Designing a minibinder against ribosomal protein S25

The starting design is an 88-residue helical minibinder set against 40S ribosomal protein S25 from Lotharella, or possibly one domain of it. All structures and binding effects here are model predictions, and experiments might show otherwise.

Target sequence: MVSKKSTRKITNLNTTFSKKISNLSPMIKNDILKEIKLKKVFTSLSISCLLNIKHSIILHIIEKLMFEKHLILIQYSTKEKFYILINPDII

Starting binder: SEEEEKKIKEKLMKKAKELFEKFYEKVPEEEKEEFLKFKENFLKNLAENLTVEQLKLLKEAIKEEAEKHPEKFFSPFHKVLMELLDEL

The two are predicted to dock like this:
């Protein structure tokens, strides 16, 4: 009991970022997916700024969509990335 | 129509190859390998995955970013896309 409570307390700050991403509200996730589906071509920052959602959360969603092959990356450079929705079946 | 889209993409494919060759010499030596990877990725996607509608959306997205960060668009990476998509 005490070690379980201590572990949660010790890792709470670092776990807060992980928990926020892992426990992302379905409502927030759906808002992100709806915006991606509407824009079809976007940068991660454009979605983050439009929805006022932390950029790291947007990048996490994009990474999953890239892995599932819903997005392709165009204009890869050290400074600029455009993502294009090629499979709209994301909602 | 599918015939019009195929014709447009064939013209774009030819133009893209010309632009990549044109701008390659302007790429800093340390970035040339990255530029060739960009070329290969873009040409593959242009042939296999991108529609003309998606390319028009890409054009508008690039124009929006150029208004925010105009100095970026002197880069050969961005110039290839800007000159290519200007025909759309």
């Amino acid at each position: 009991m005490v070690s379980k409570k201590s572990t949660r307390k010790i890792t709470n700050l670092n776990t807060t970022f992980s928990k926020k991403i892992s426990n992302l509200s379905p409502m927030i996730k759906n808002d992100i997916l709806k915006e991606i589906k509407l824009k079809k071509v976007f940068t991660s920052l454009s979605i983050s700024c439009l929805l006022n959602i932390k950029h790291s959360i947007i990048l996490h969603i994009i990474e999953k969509l890239m892995f599932e092959k819903h997005l392709i990356l165009i204009q890869y450079s050290t400074k600029e990335k455009f993502y294009i929705l090629i499979n709209p079946d994301i909602i | 129509s599918e015939e019009e889209e195929k014709k447009i993409k064939e013209k774009l494919m030819k133009k893209a190859k010309e632009l990549f060759e044109k701008f390659y010499e302007k790429v800093p030596e340390e970035e040339k390998e990255e530029f060739l990877k960009f070329k290969e990725n873009f040409l593959k996607n242009l042939a296999e995955n991108l529609t003309v509608e998606q390319l028009k959306l890409l054009k508008e997205a690039i124009k929006e970013e150029a208004e925010k960060h105009p100095e970026k668009f002197f880069s050969p990476f961005h110039k290839v896309l800007m000159e290519l998509l200007d025909e759309l």

The binder lies across a largely hydrophobic patch of target strands. From its second helix, F38, F42 and N45 meet target Q75, I74 and I72. From its third, L58, A61, I62 and E65 gather around target F82, while Q54 reaches target I84 and L57 leans on the loop at target K40 and V41. Binder K72 forms a salt bridge with target E80. Each mutant is made from the best design so far, the incumbent, and compared with it.

Under L50M+Q54Y, interaction with the target is predicted to be disfavoured. Loop residue 50 keeps target I72 but trades I84 for I74. Q54 had rested on target I84 and hydrogen-bonded to the backbone of L85, whereas tyrosine only grazes them. The pose shifts, and binder L58 and A61 leave target F82. The ring may fit poorly, though either change could be responsible.

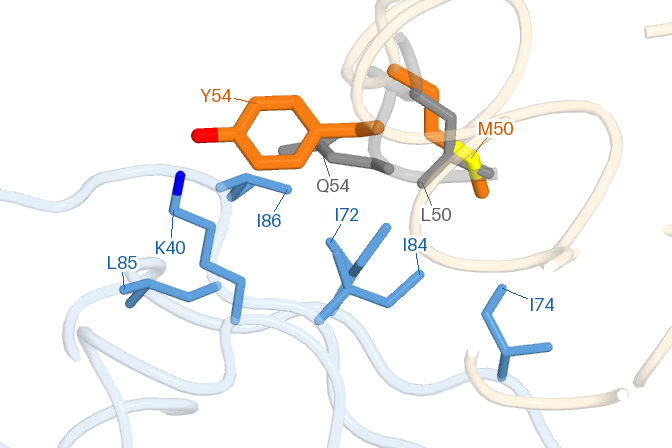
Q54Y and L50M near target I72, I74 and I84, with old side chains gray, new ones orange and target residues blue, as in every close-up. Each close-up shows one of several predicted models, with close polar atoms joined by dashes; only those that persist from model to model count as bonds in the text.

Under F77H, the predicted affinity moves upward. In the fourth helix, phenylalanine only brushed target Y76 and S77. Histidine settles against Y76, and binder F73 now meets that ring too. A smaller, more polar ring plausibly suits this polar edge of the site. The mutant becomes the incumbent.

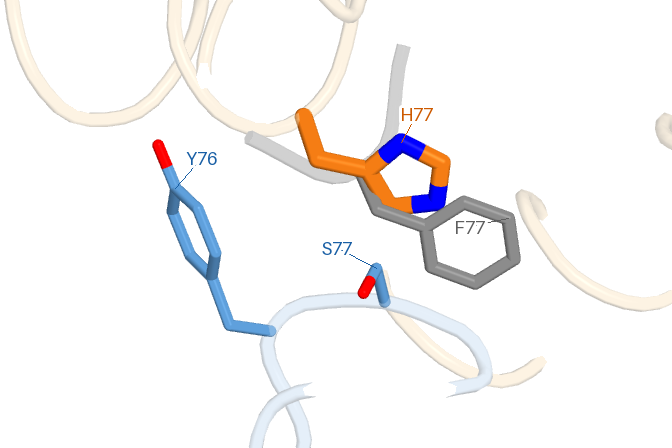
F77H beside target Y76 and S77.

For F42W+L57F, the predicted binding outlook is strongly negative. Tryptophan at binder position 42 makes only glancing contact, as phenylalanine did, while F57 keeps target K40 and adds I84. The binder shifts, gaining contacts elsewhere but losing the hold of Q54 on target I84 and L85, and of N45 on target I74. Added bulk may be displacing the helices.

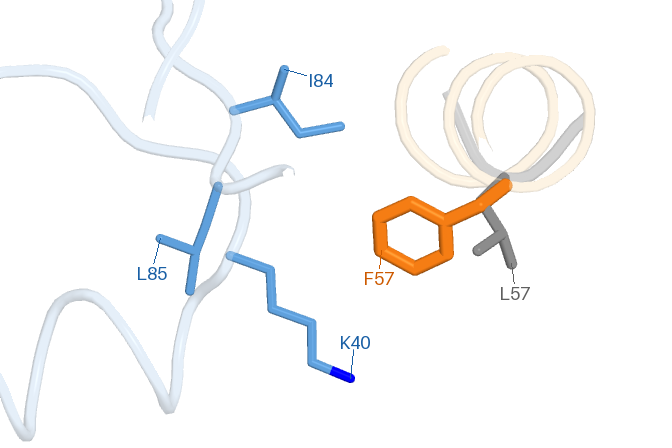
L57F near target K40, I84 and L85, with the old binder laid onto the new pose.

Against the incumbent, L58Y+H77Y is expected to lose on binding. Y58 keeps target F82 but swaps I84 for I74, bringing a hydroxyl into hydrophobic surroundings. Residue 77 moves from target Y76 to S77 and T78, and binder F73 also lets go of Y76. Undoing the previous gain could account for some of the loss.

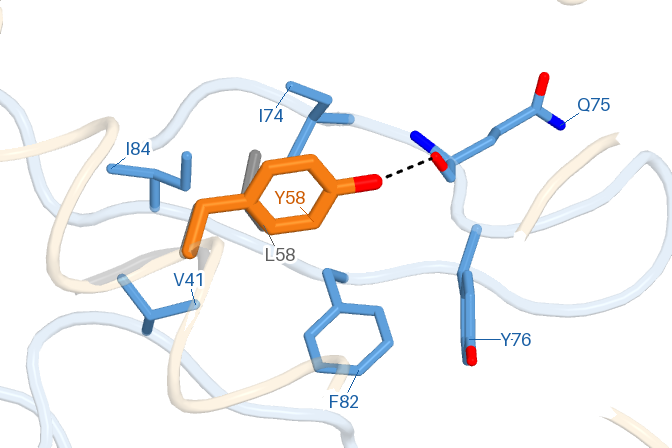
L58Y among target I74, F82 and I84.

Relative to the incumbent, E65M+H77F seems, in the model, to disfavour complex formation. Methionine lies against target F82 just as glutamate did, so the more hydrophobic side chain finds no new partner. The restored F77 touches target Y76 and S77. The loss fits the earlier preference for histidine, although the contacts alone do not explain it.

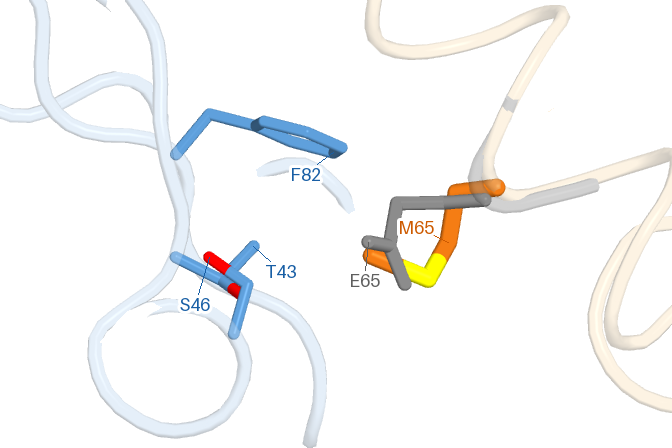
E65M near target T43, S46 and F82.

E34A is predicted to be a regression from the incumbent. Glutamate in the second helix rested against target T78, and alanine has no lasting contact. Binder F38 also slips from target Y76 to Q75. Since this change stands alone, it suggests that a long polar side chain at this rim is useful.

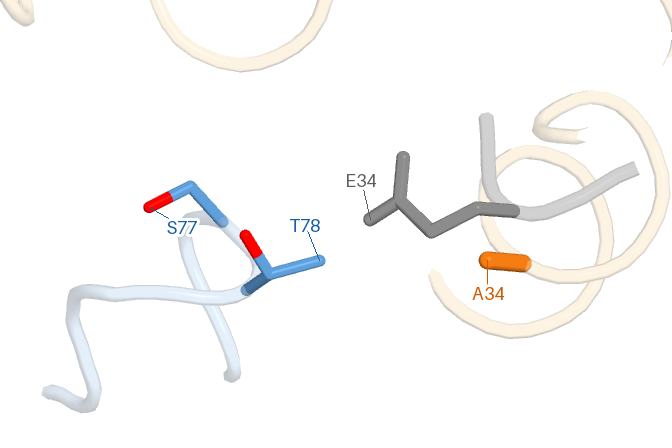
E34A beside target S77 and T78.

Under E34L+F42M+L58Q, interaction is predicted to be strongly disfavoured. The model cannot place this binder with confidence, so its new contacts are unknown. L58 had lain against target F82 and I84, and putting a polar amide there is a plausible cost. The changes at binder E34, by target T78, and binder F42, by target I74, may also contribute.

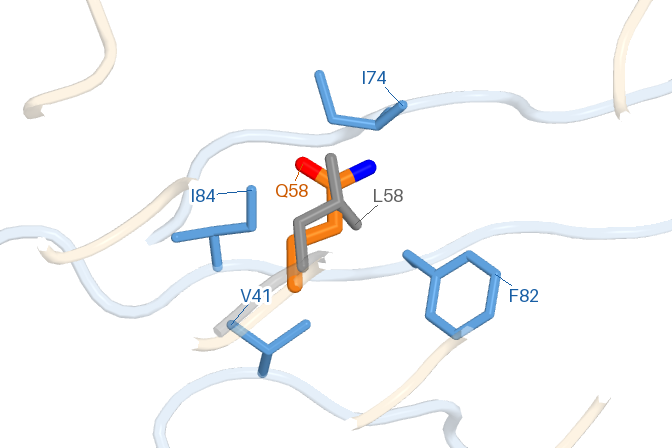
L58Q near target V41, I74, F82 and I84, with the mutant laid onto the earlier design's pose.

Under Q54M, the predicted affinity hardly moves. Methionine keeps target I84 and adds I86, but gives up the hydrogen bond to the backbone of L85. Hydrophobic contact apparently just repays the lost bond, and the incumbent stays.

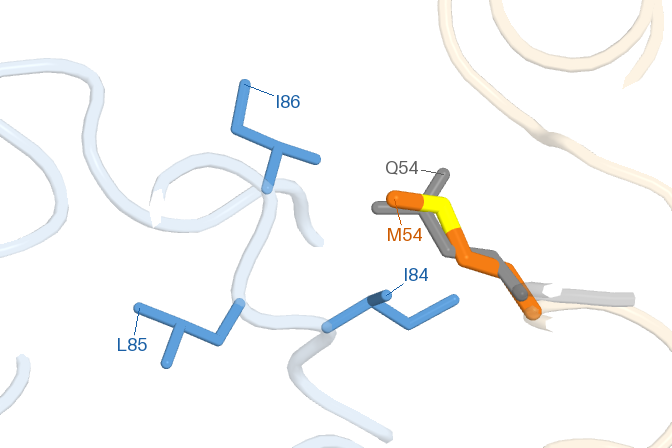
Q54M beside target I84, L85 and I86.

For N45K+N49E+Q54M, the computed binding outlook is positive. Residue 45 exchanges its contacts with target I72 and I74 for a hydrogen bond to the backbone of L73, and residue 49 eases away from I72. M54 now spans target I72, I84 and I86. Because Q54M alone was neutral, the gain seems to need one or both second-helix changes, perhaps by making room for methionine at I72. All three are carried forward.

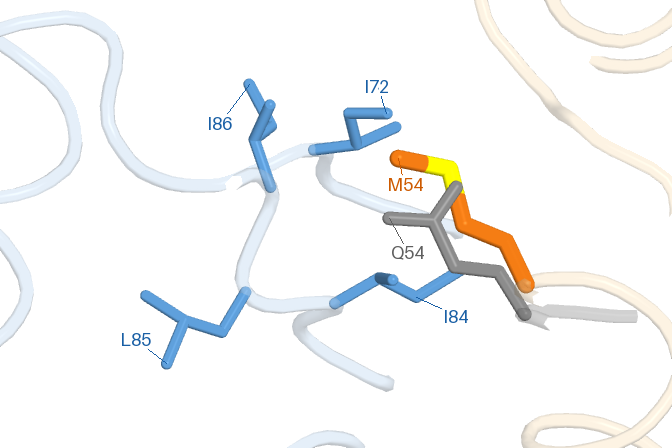
Q54M among target I72, I84, L85 and I86.

Against the incumbent, E34K+F38R+L58P is predicted to lose heavily. No reliable pose emerges. The changes reverse a charge at the rim, replace the ring that met target Y76 with arginine, and put proline where leucine met target F82. Proline tends to break helices, and added positive charge may suit this lysine-rich target poorly, but the effects cannot be separated.

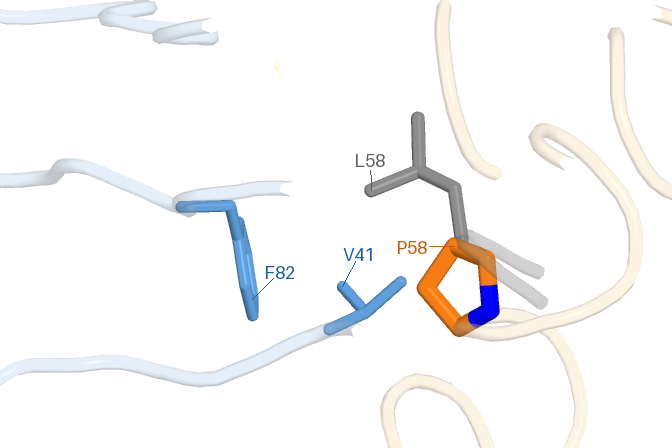
L58P near target V41 and F82, with the mutant laid onto the earlier design's pose.

Relative to the incumbent, M54L+E64K is expected to disfavour the complex. Leucine holds only target I84, dropping I72 and I86, which suggests that the length and flexibility of methionine matter. E64 had only skimmed target K39, and lysine makes no steady contact, though losing a favourable charge there could also count.

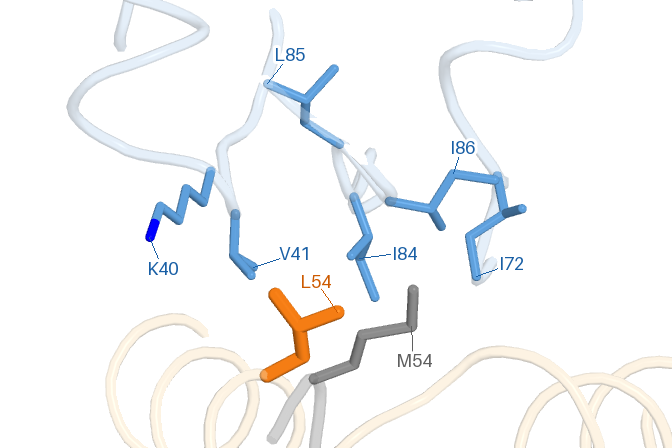
M54L near target I72, I84 and I86.

E49L+L57V+E64Y is computed to be a large regression. L49 sits more firmly on target I72, but binder M54 loses that residue. The shorter V57 moves from target K40 to V41, Y64 finds no stable partner, and binder L58 leaves target F82. Valine also favours helices less than leucine does, so the third helix may be less well seated.

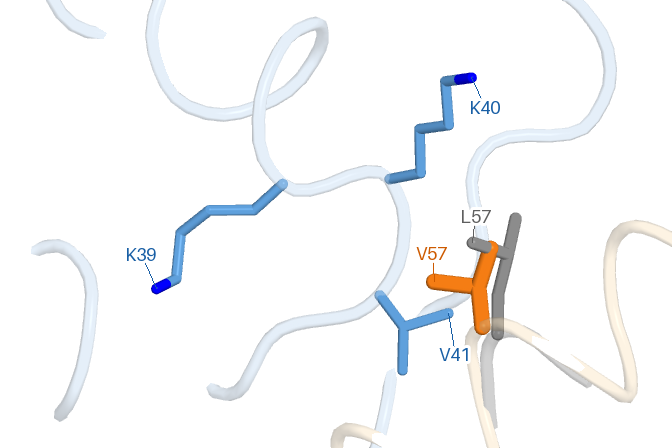
L57V beside target K39, K40 and V41.

Under A61M, interaction is predicted to be strongly disfavoured. Alanine in the third helix sat against target V41 and F82. Methionine keeps both and reaches target F42, yet binder I62 and E65 lose F82. This lone change teaches that a residue can gain contacts while its neighbours pay for them, here probably because the longer side chain props the helix off the surface.

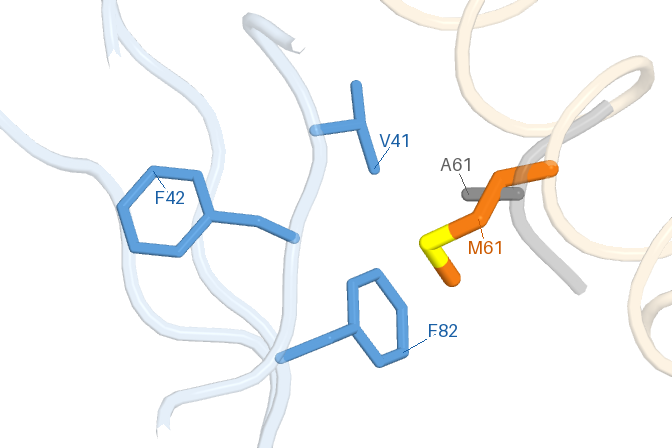
A61M against target V41, F42 and F82.

Under F38Y+F42L+E49Q, the expected affinity stays about level. Y38 adds target Q75 to its contact with Y76, and Q49 sits closer against target I72. L42 loses target I74, which binder L58 picks up. Gains and losses may cancel, and the incumbent is kept.

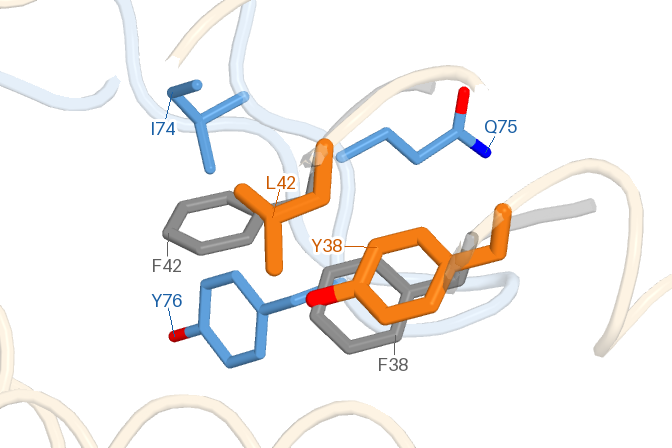
F38Y and F42L near target I74, Q75 and Y76.

For K72R+F73Y, the predicted binding outlook is positive. Both residues lie in the loop before the fourth helix. Arginine stays against target E80, though without the salt bridge that lysine made. F73 had no steady contact, whereas tyrosine nestles among target Y76, E80 and F82 and hydrogen-bonds to E80. A ring with a hydroxyl suits this mix of aromatic and acidic neighbours, making it the likelier source of the gain, though it is not tested alone. Both changes enter the incumbent.

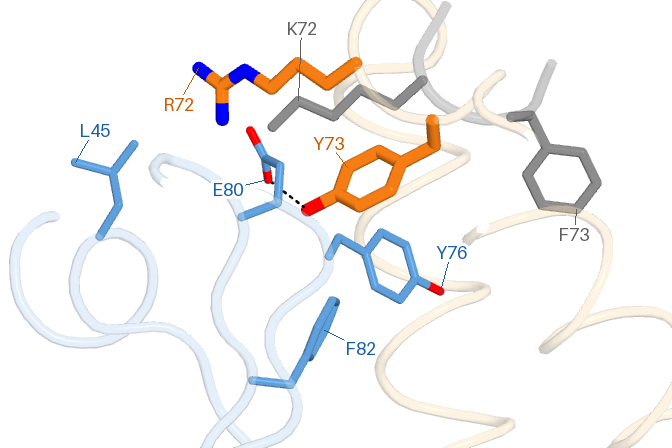
F73Y and K72R near target L45, Y76, E80 and F82.

Against the incumbent, F38A+K45R+A61L is expected to lose by a wide margin. A38 keeps target Y76 but loses Q75, and R45 trades the backbone hydrogen bond for contact with target I72 and I74. L61 reaches target F42, as methionine did, while binder M54, L58 and I62 lose target I72, I84 and Y76 respectively. Crowding at position 61 is again a reasonable suspect.

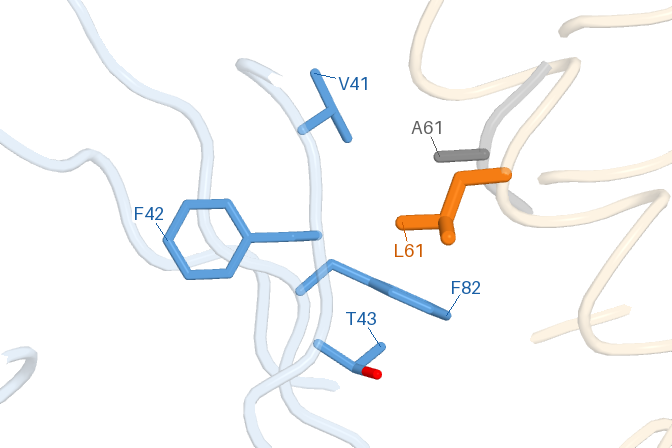
A61L among target V41, F42, T43 and F82.

Relative to the incumbent, F38L+Y73R is predicted to disfavour complex formation. Leucine preserves the contacts of F38 with target Q75 and Y76. Arginine at 73 keeps none of the tyrosine's contacts, even with acidic target E80 nearby, and binder I62 loses target Y76. This suggests that a complementary charge cannot stand in for the ring and its hydroxyl.

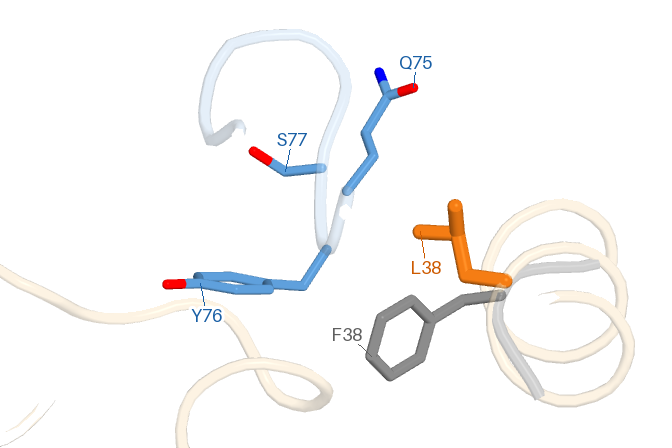
F38L beside target Q75, Y76 and S77.

The best design overall carries N45K+N49E+Q54M+K72R+F73Y+F77H. It is predicted to bind far better than the start, and its interface is modelled with confidence. In that model, binder H78 and L81 cover target Y76, with H78 hydrogen-bonding to it, while H77 shows no steady contact, so its benefit may be indirect.

Final binder: SEEEEKKIKEKLMKKAKELFEKFYEKVPEEEKEEFLKFKENFLKKLAEELTVEMLKLLKEAIKEEAEKHPERYFSPHHKVLMELLDEL

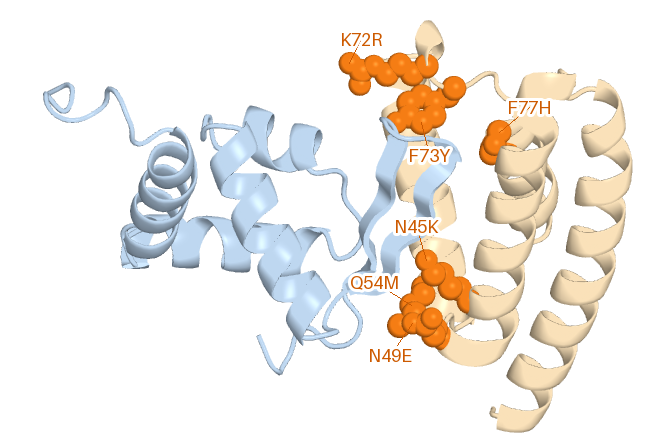
The final complex, with the target pale blue, the binder pale orange and side chains that differ from the start as orange spheres.

For this target, the predictions favour a third helix lying close over target V41, F82 and I84, with a small alanine at binder position 61, leucines at 57 and 58, and isoleucine at 62. They favour a flexible methionine at 54 across target I72, I84 and I86, in company with K45 and E49. Around target Y76 and E80, they favour tyrosine at 73, paired with R72, and histidine at 77, while the second helix keeps a ring at 38 and glutamate at 34. The clearest thing to avoid is bulk at 61. Polar residues or proline at 58, larger or smaller residues at 57, and arginine at 73 also fare badly in the model, although each appears only alongside other changes.